# Side-chain substitutions in an antibody Fv against a phage gp6-like head-tail connector protein

The target, a phage gp6-like head-tail connector protein, has the sequence: MTPELLKYCKILLRQAKTEAFDEEIKSLIDACLLDLRISGVEKLDDELIKRAVGIYVKAHFGSENPDRDGLIECYTALKIHLALSEKYGDELPHEKISGN

The starting Fv is: VH: EVQLVESGGGLVQPGGSLRLSCAASGFTFRLYIMNWVRQAPGKGLEWVGEIKGKEAGYTTHYAESVKGRFTISRDDSKNSLYLQMNSLKTEDTAVYYCARIGYDSTYFGSLEITLDPWGQGTTVTVSS VL: DIVMTQTPLSLSVTPGQPASISCKSSQSLVRSSGNTYLNWVLQKPGQSPQRLIYEVSNRFSGVPDRFSGSGSGTDFTLKISRVEAEDVGVYYCMQRGKLSTFGQGTKLEIK

Numbering runs sequentially along each chain. Antibody residues are marked heavy or light, and unmarked residues belong to the target. Every structure here, like every gain, loss or absence of effect, is computed rather than measured.

The site spans two helical stretches, A31 to S39 and E73 to L84, and an acidic tail beyond them. The heavy chain's complementarity-determining regions (CDRs) lie mainly over the helices, while the light chain's mostly face the tail.

## The heavy CDR3 loop

The first design, Y to G at heavy position 107, is predicted to be harmless. The tyrosine has no stable contact with the target, and glycine only grazes D35 and K79, so the ring appears dispensable. The starting design is retained.

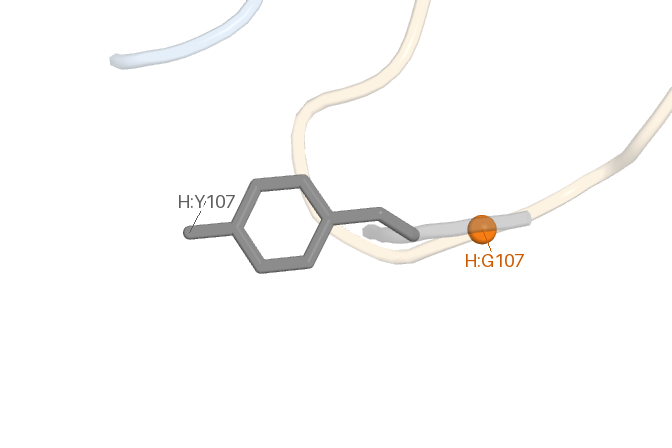
Y to G at heavy position 107, with the old side chain gray and the new orange; target residues, blue in close-ups, are too distant to appear here. Only one of the repeated predictions is pictured each time, with dashes for its possible hydrogen bonds; the text goes by what most predictions agree on, which may be fewer bonds.

With E to P at heavy position 112, predicted affinity increases, and the substitution is carried forward. Neither residue holds a contact with the target. Elsewhere, heavy F108 gains packing against A31 and light Q27 loses its packing against H94. Proline restricts the backbone and may steady the loop, but the contacts alone do not explain the gain.

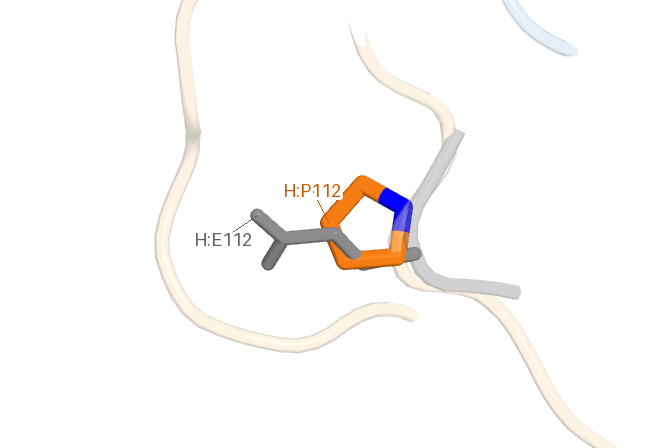
E to P at heavy position 112, with no target residue near enough to draw.

## The light chain and the acidic tail

S to R at light position 32 ranks level with the best design so far and is not kept. Serine hydrogen-bonds to E42 and the backbone of E91. Arginine instead forms a salt bridge with E42, while its neighbours lose some packing on D90 and E91. Gains and losses plausibly cancel.

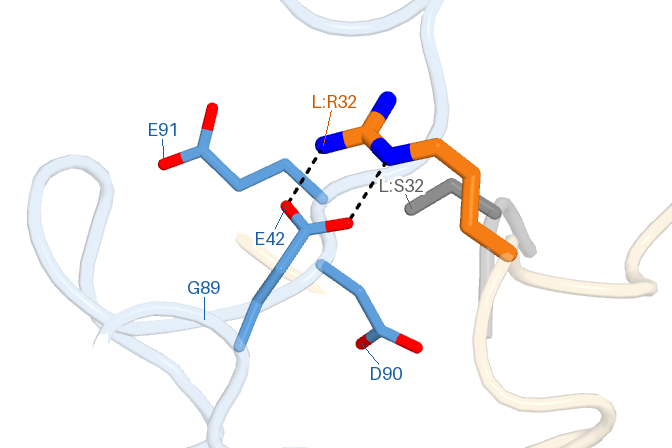
S to R at light position 32, with target E42, D90 and E91.

K to R at light position 98 is predicted to be tolerated, without benefit. Lysine lies against E86 and E95, and arginine forms salt bridges with both. Either positive side chain seems to suit this acidic patch, and lysine stays.

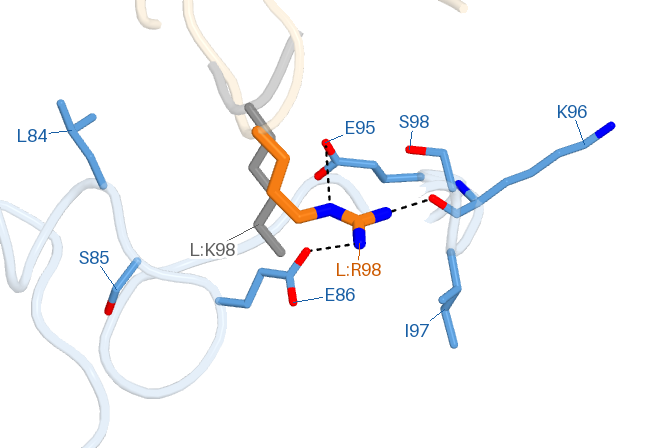
K to R at light position 98, with target residues including E86 and E95.

## Heavy CDR1 and CDR2 along the helix

The design with L to F at heavy position 31 is inferior by the score. Phenylalanine keeps leucine's packing on E73 and C74 and adds A77, but the backbone hydrogen bond from heavy S110 to S39 disappears. The larger ring may shift how the Fv sits.

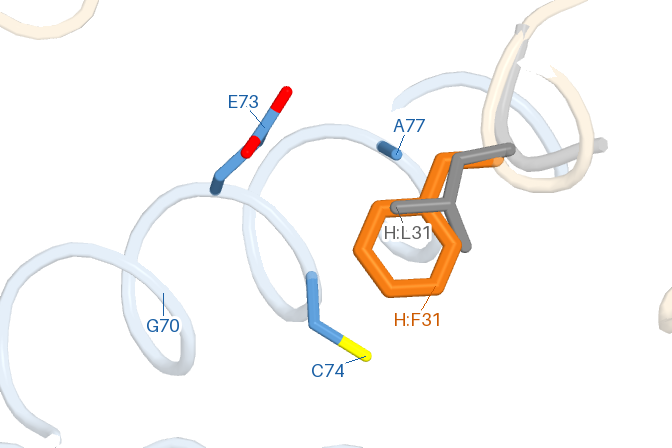
L to F at heavy position 31, beside target E73, C74 and A77.

Predicted affinity decreases sharply with G to L at heavy position 53. The glycine backbone hydrogen-bonds to H81, whereas leucine loses that bond and merely brushes A77. Heavy K52 also loses its packing on L84, and heavy S110 its bond to S39. There is probably no room for a bulky side chain where the loop approaches the helix so closely.

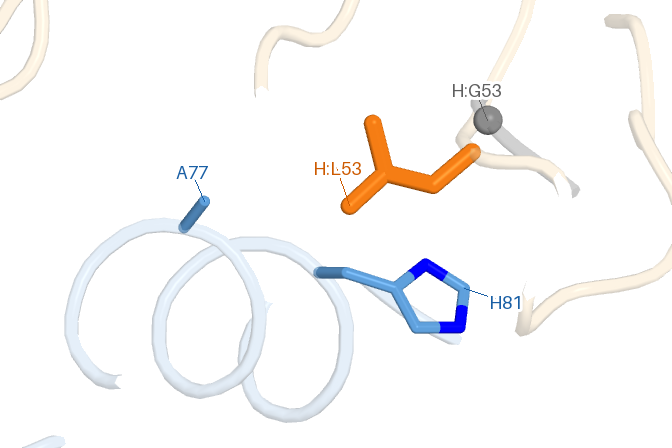
G to L at heavy position 53, beside target A77 and H81.

L to D at heavy position 31 ranks lower than the best design so far. Aspartate touches A77 but gives up E73 and C74, and its charge may be unwelcome near E73. Together with the phenylalanine result, this suggests a preference for a medium-sized nonpolar side chain.

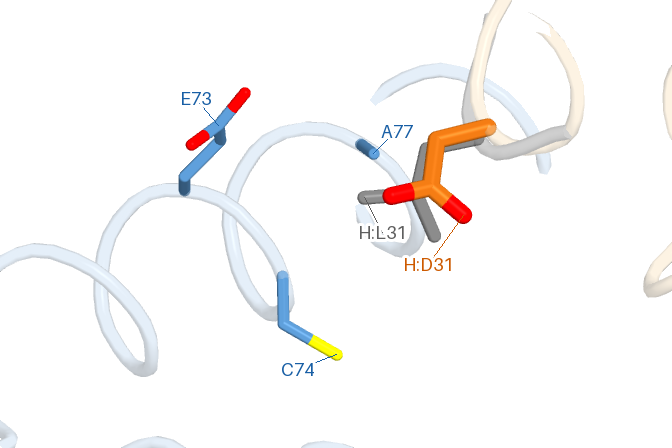
L to D at heavy position 31, with target E73, C74 and A77.

A to L at heavy position 56 is predicted to be advantageous and joins heavy P112 in the best design so far. Alanine scarcely reaches H81, while leucine rests against H81, S85 and Y88, and heavy K52 gains a hydrogen bond to the L84 backbone. The longer side chain likely buries ring surfaces that alanine leaves uncovered.

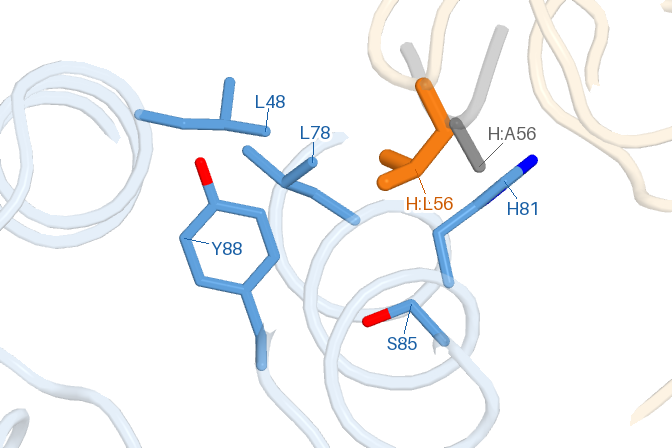
A to L at heavy position 56, with target residues including H81, S85 and Y88.

## Heavy CDR3 between the helices

L to N at heavy position 111 is predicted to be harmful. Leucine nestles among S39, K79, I80 and A83. Asparagine trades this packing for hydrogen bonds to K79 and the S39 backbone. Meanwhile, heavy F108 leaves L34, and heavy S110 loses its backbone bonds to S39 and K79. The new polar contacts apparently cannot repay these losses.

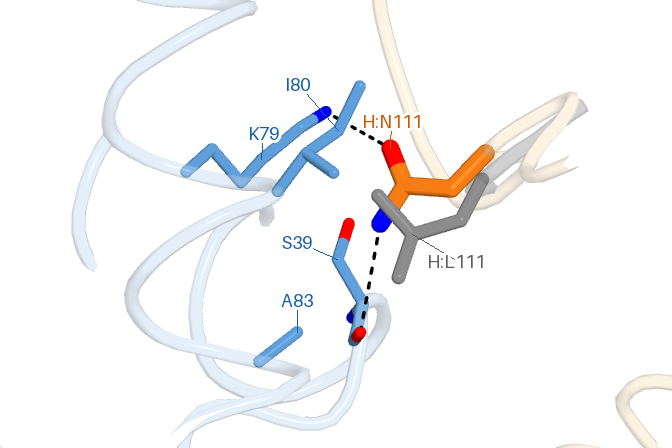
L to N at heavy position 111, among target S39, K79, I80 and A83.

L to D at the same heavy position ranks far lower than the best design so far. Aspartate forms a salt bridge with K79, hydrogen-bonds to S39 and touches I80, yet heavy F108 and S110 suffer the same losses. Both designs point to a need for nonpolar packing, and stripping water from a charged group may explain aspartate's larger penalty. Leucine stays.

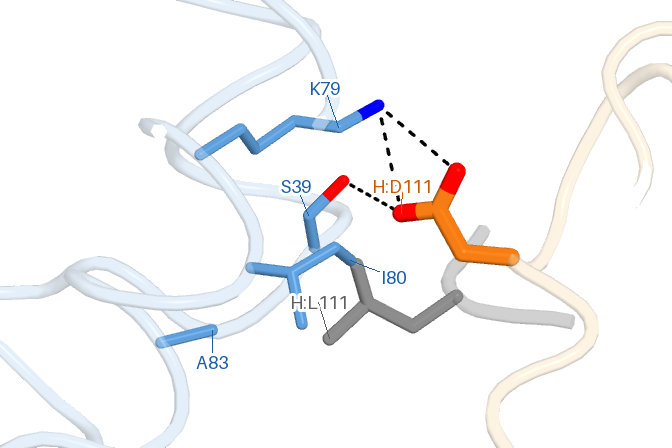
L to D at heavy position 111, among target S39, K79, I80 and A83.

## The light loops and heavy CDR1

V to T at light position 30 leaves predicted affinity essentially unchanged and is not adopted. Valine skims L92 and P93, and the similarly sized threonine skims only L92. Although hydrogen bonds shift elsewhere, so marginal a position seems indifferent to the hydroxyl.

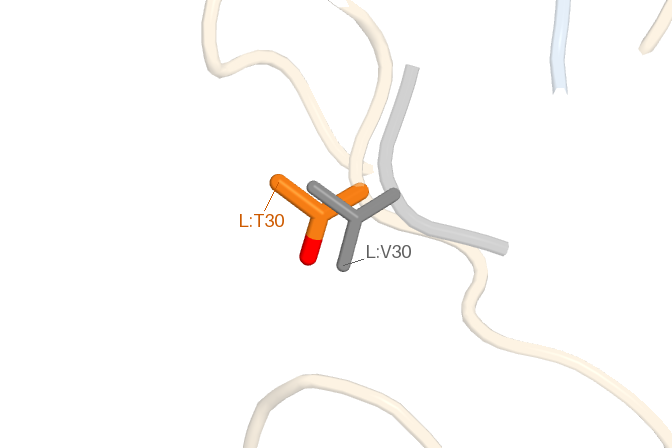
V to T at light position 30, with no target residue close enough to show.

R to E at light position 96 is predicted to be severely damaging. Both residues make only glancing contact with L84, so direct contacts do not explain the result. However, heavy K52 loses its hold on L84, and heavy H61 its hydrogen bond to E86. Reversing a charge near the acidic tail may unsettle the surrounding interface.

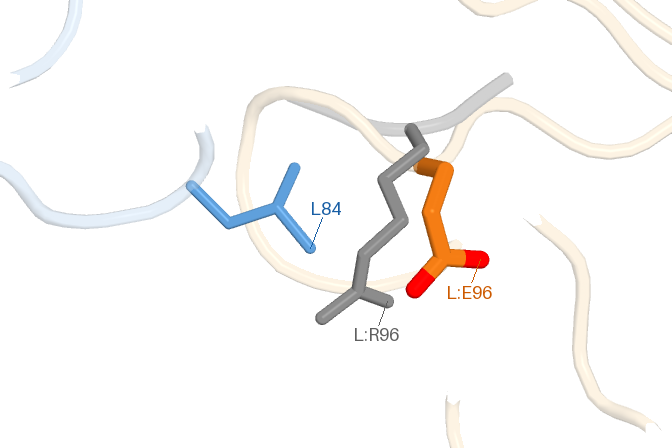
R to E at light position 96, beside target L84.

Y to R at heavy position 32 gives a design that is inferior by the score. Tyrosine both packs against E73 and hydrogen-bonds to it. Arginine, despite its complementary charge, does not pair with E73 and only grazes H81. A new bond from heavy T28 to E73 seems insufficient to replace the well-placed ring and hydroxyl.

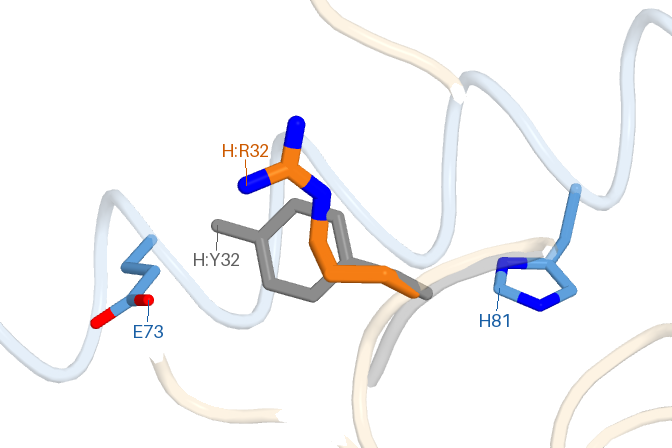
Y to R at heavy position 32, with target E73 and H81.

S to H at light position 32 is predicted to be harmless, though it is not carried forward. Serine's bonds to the E91 backbone give way to faint contacts with E42, D90 and E91. As with arginine here, losing those bonds appears to cost little.

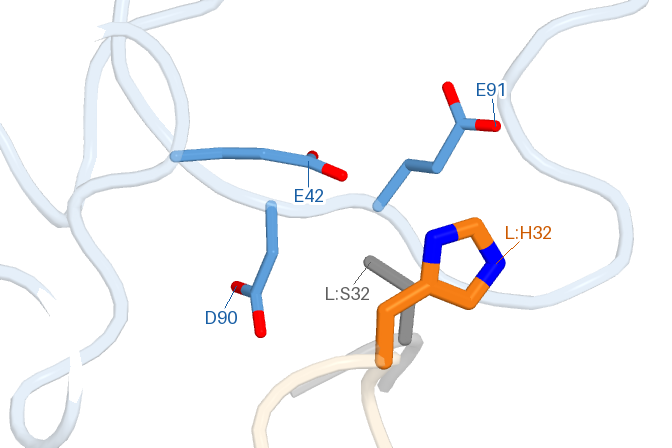
S to H at light position 32, with target E42, D90 and E91.

## Heavy CDR2 beside H81 and L84

K to F at heavy position 52 is superior by the score and becomes part of the best design so far. Lysine lies against H81 and L84 and hydrogen-bonds to the L84 backbone. Phenylalanine keeps the packing and extends it to S85. A flat, nonpolar ring apparently suits this surface enough to outweigh losing both that bond and the one from heavy H61 to E86.

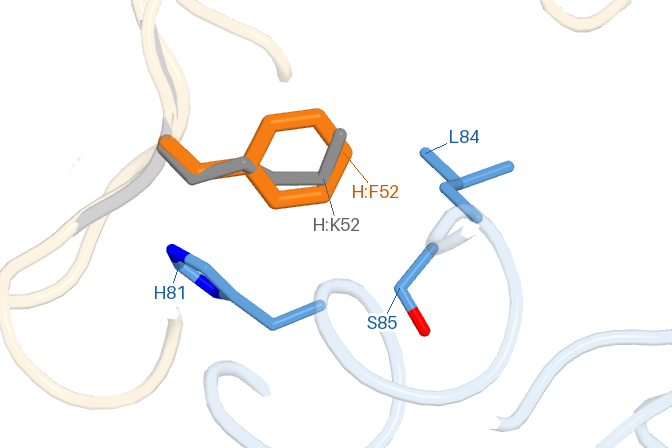
K to F at heavy position 52, beside target H81, L84 and S85.

With F to E at heavy position 52, predicted affinity decreases, so phenylalanine stays. Packing on H81, L84 and S85 dwindles to slight contact with H81 and S85, and heavy I33 loses L84. Both charged residues rank below the ring, consistent with a preference for nonpolar bulk.

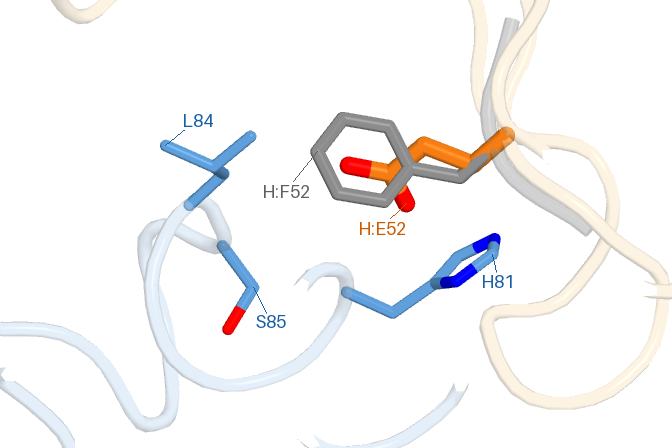
F to E at heavy position 52, beside target H81, L84 and S85.

## The interface as a whole

The best design overall combines E to P at heavy position 112, A to L at heavy position 56 and K to F at heavy position 52. It ranks far higher than the start, and its interface is modelled with confidence.

Its sequence is: VH: EVQLVESGGGLVQPGGSLRLSCAASGFTFRLYIMNWVRQAPGKGLEWVGEIFGKELGYTTHYAESVKGRFTISRDDSKNSLYLQMNSLKTEDTAVYYCARIGYDSTYFGSLPITLDPWGQGTTVTVSS VL: DIVMTQTPLSLSVTPGQPASISCKSSQSLVRSSGNTYLNWVLQKPGQSPQRLIYEVSNRFSGVPDRFSGSGSGTDFTLKISRVEAEDVGVYYCMQRGKLSTFGQGTKLEIK

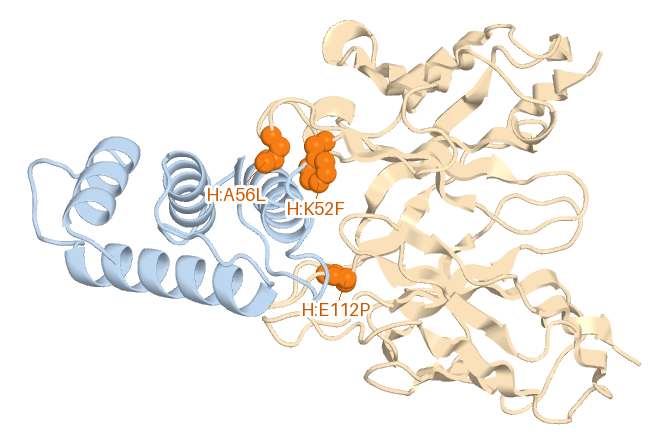
The final complex, with the target pale blue, the Fv pale orange and the side chains that differ from the start as orange spheres.

The predictions favor nonpolar packing on the helical face and its edge: an aromatic ring at heavy position 52 and leucine at heavy 56 around H81, leucine at heavy 111 beside I80 and A83, and leucine at heavy 31 against E73 and C74. They also favor tyrosine at heavy 32, glycine at heavy 53 and, away from direct contact, proline at heavy 112. On the light chain, arginine is strongly preferred to glutamate at position 96, whereas positions 30, 32 and 98 tolerate the substitutions tried, as does heavy 107.

They argue against bulk at heavy 53, phenylalanine at heavy 31, arginine at heavy 32, and acidic residues at heavy 31, heavy 52 or light 96. They also disfavor trading the packing of heavy L111 for polar contacts, even when a salt bridge results.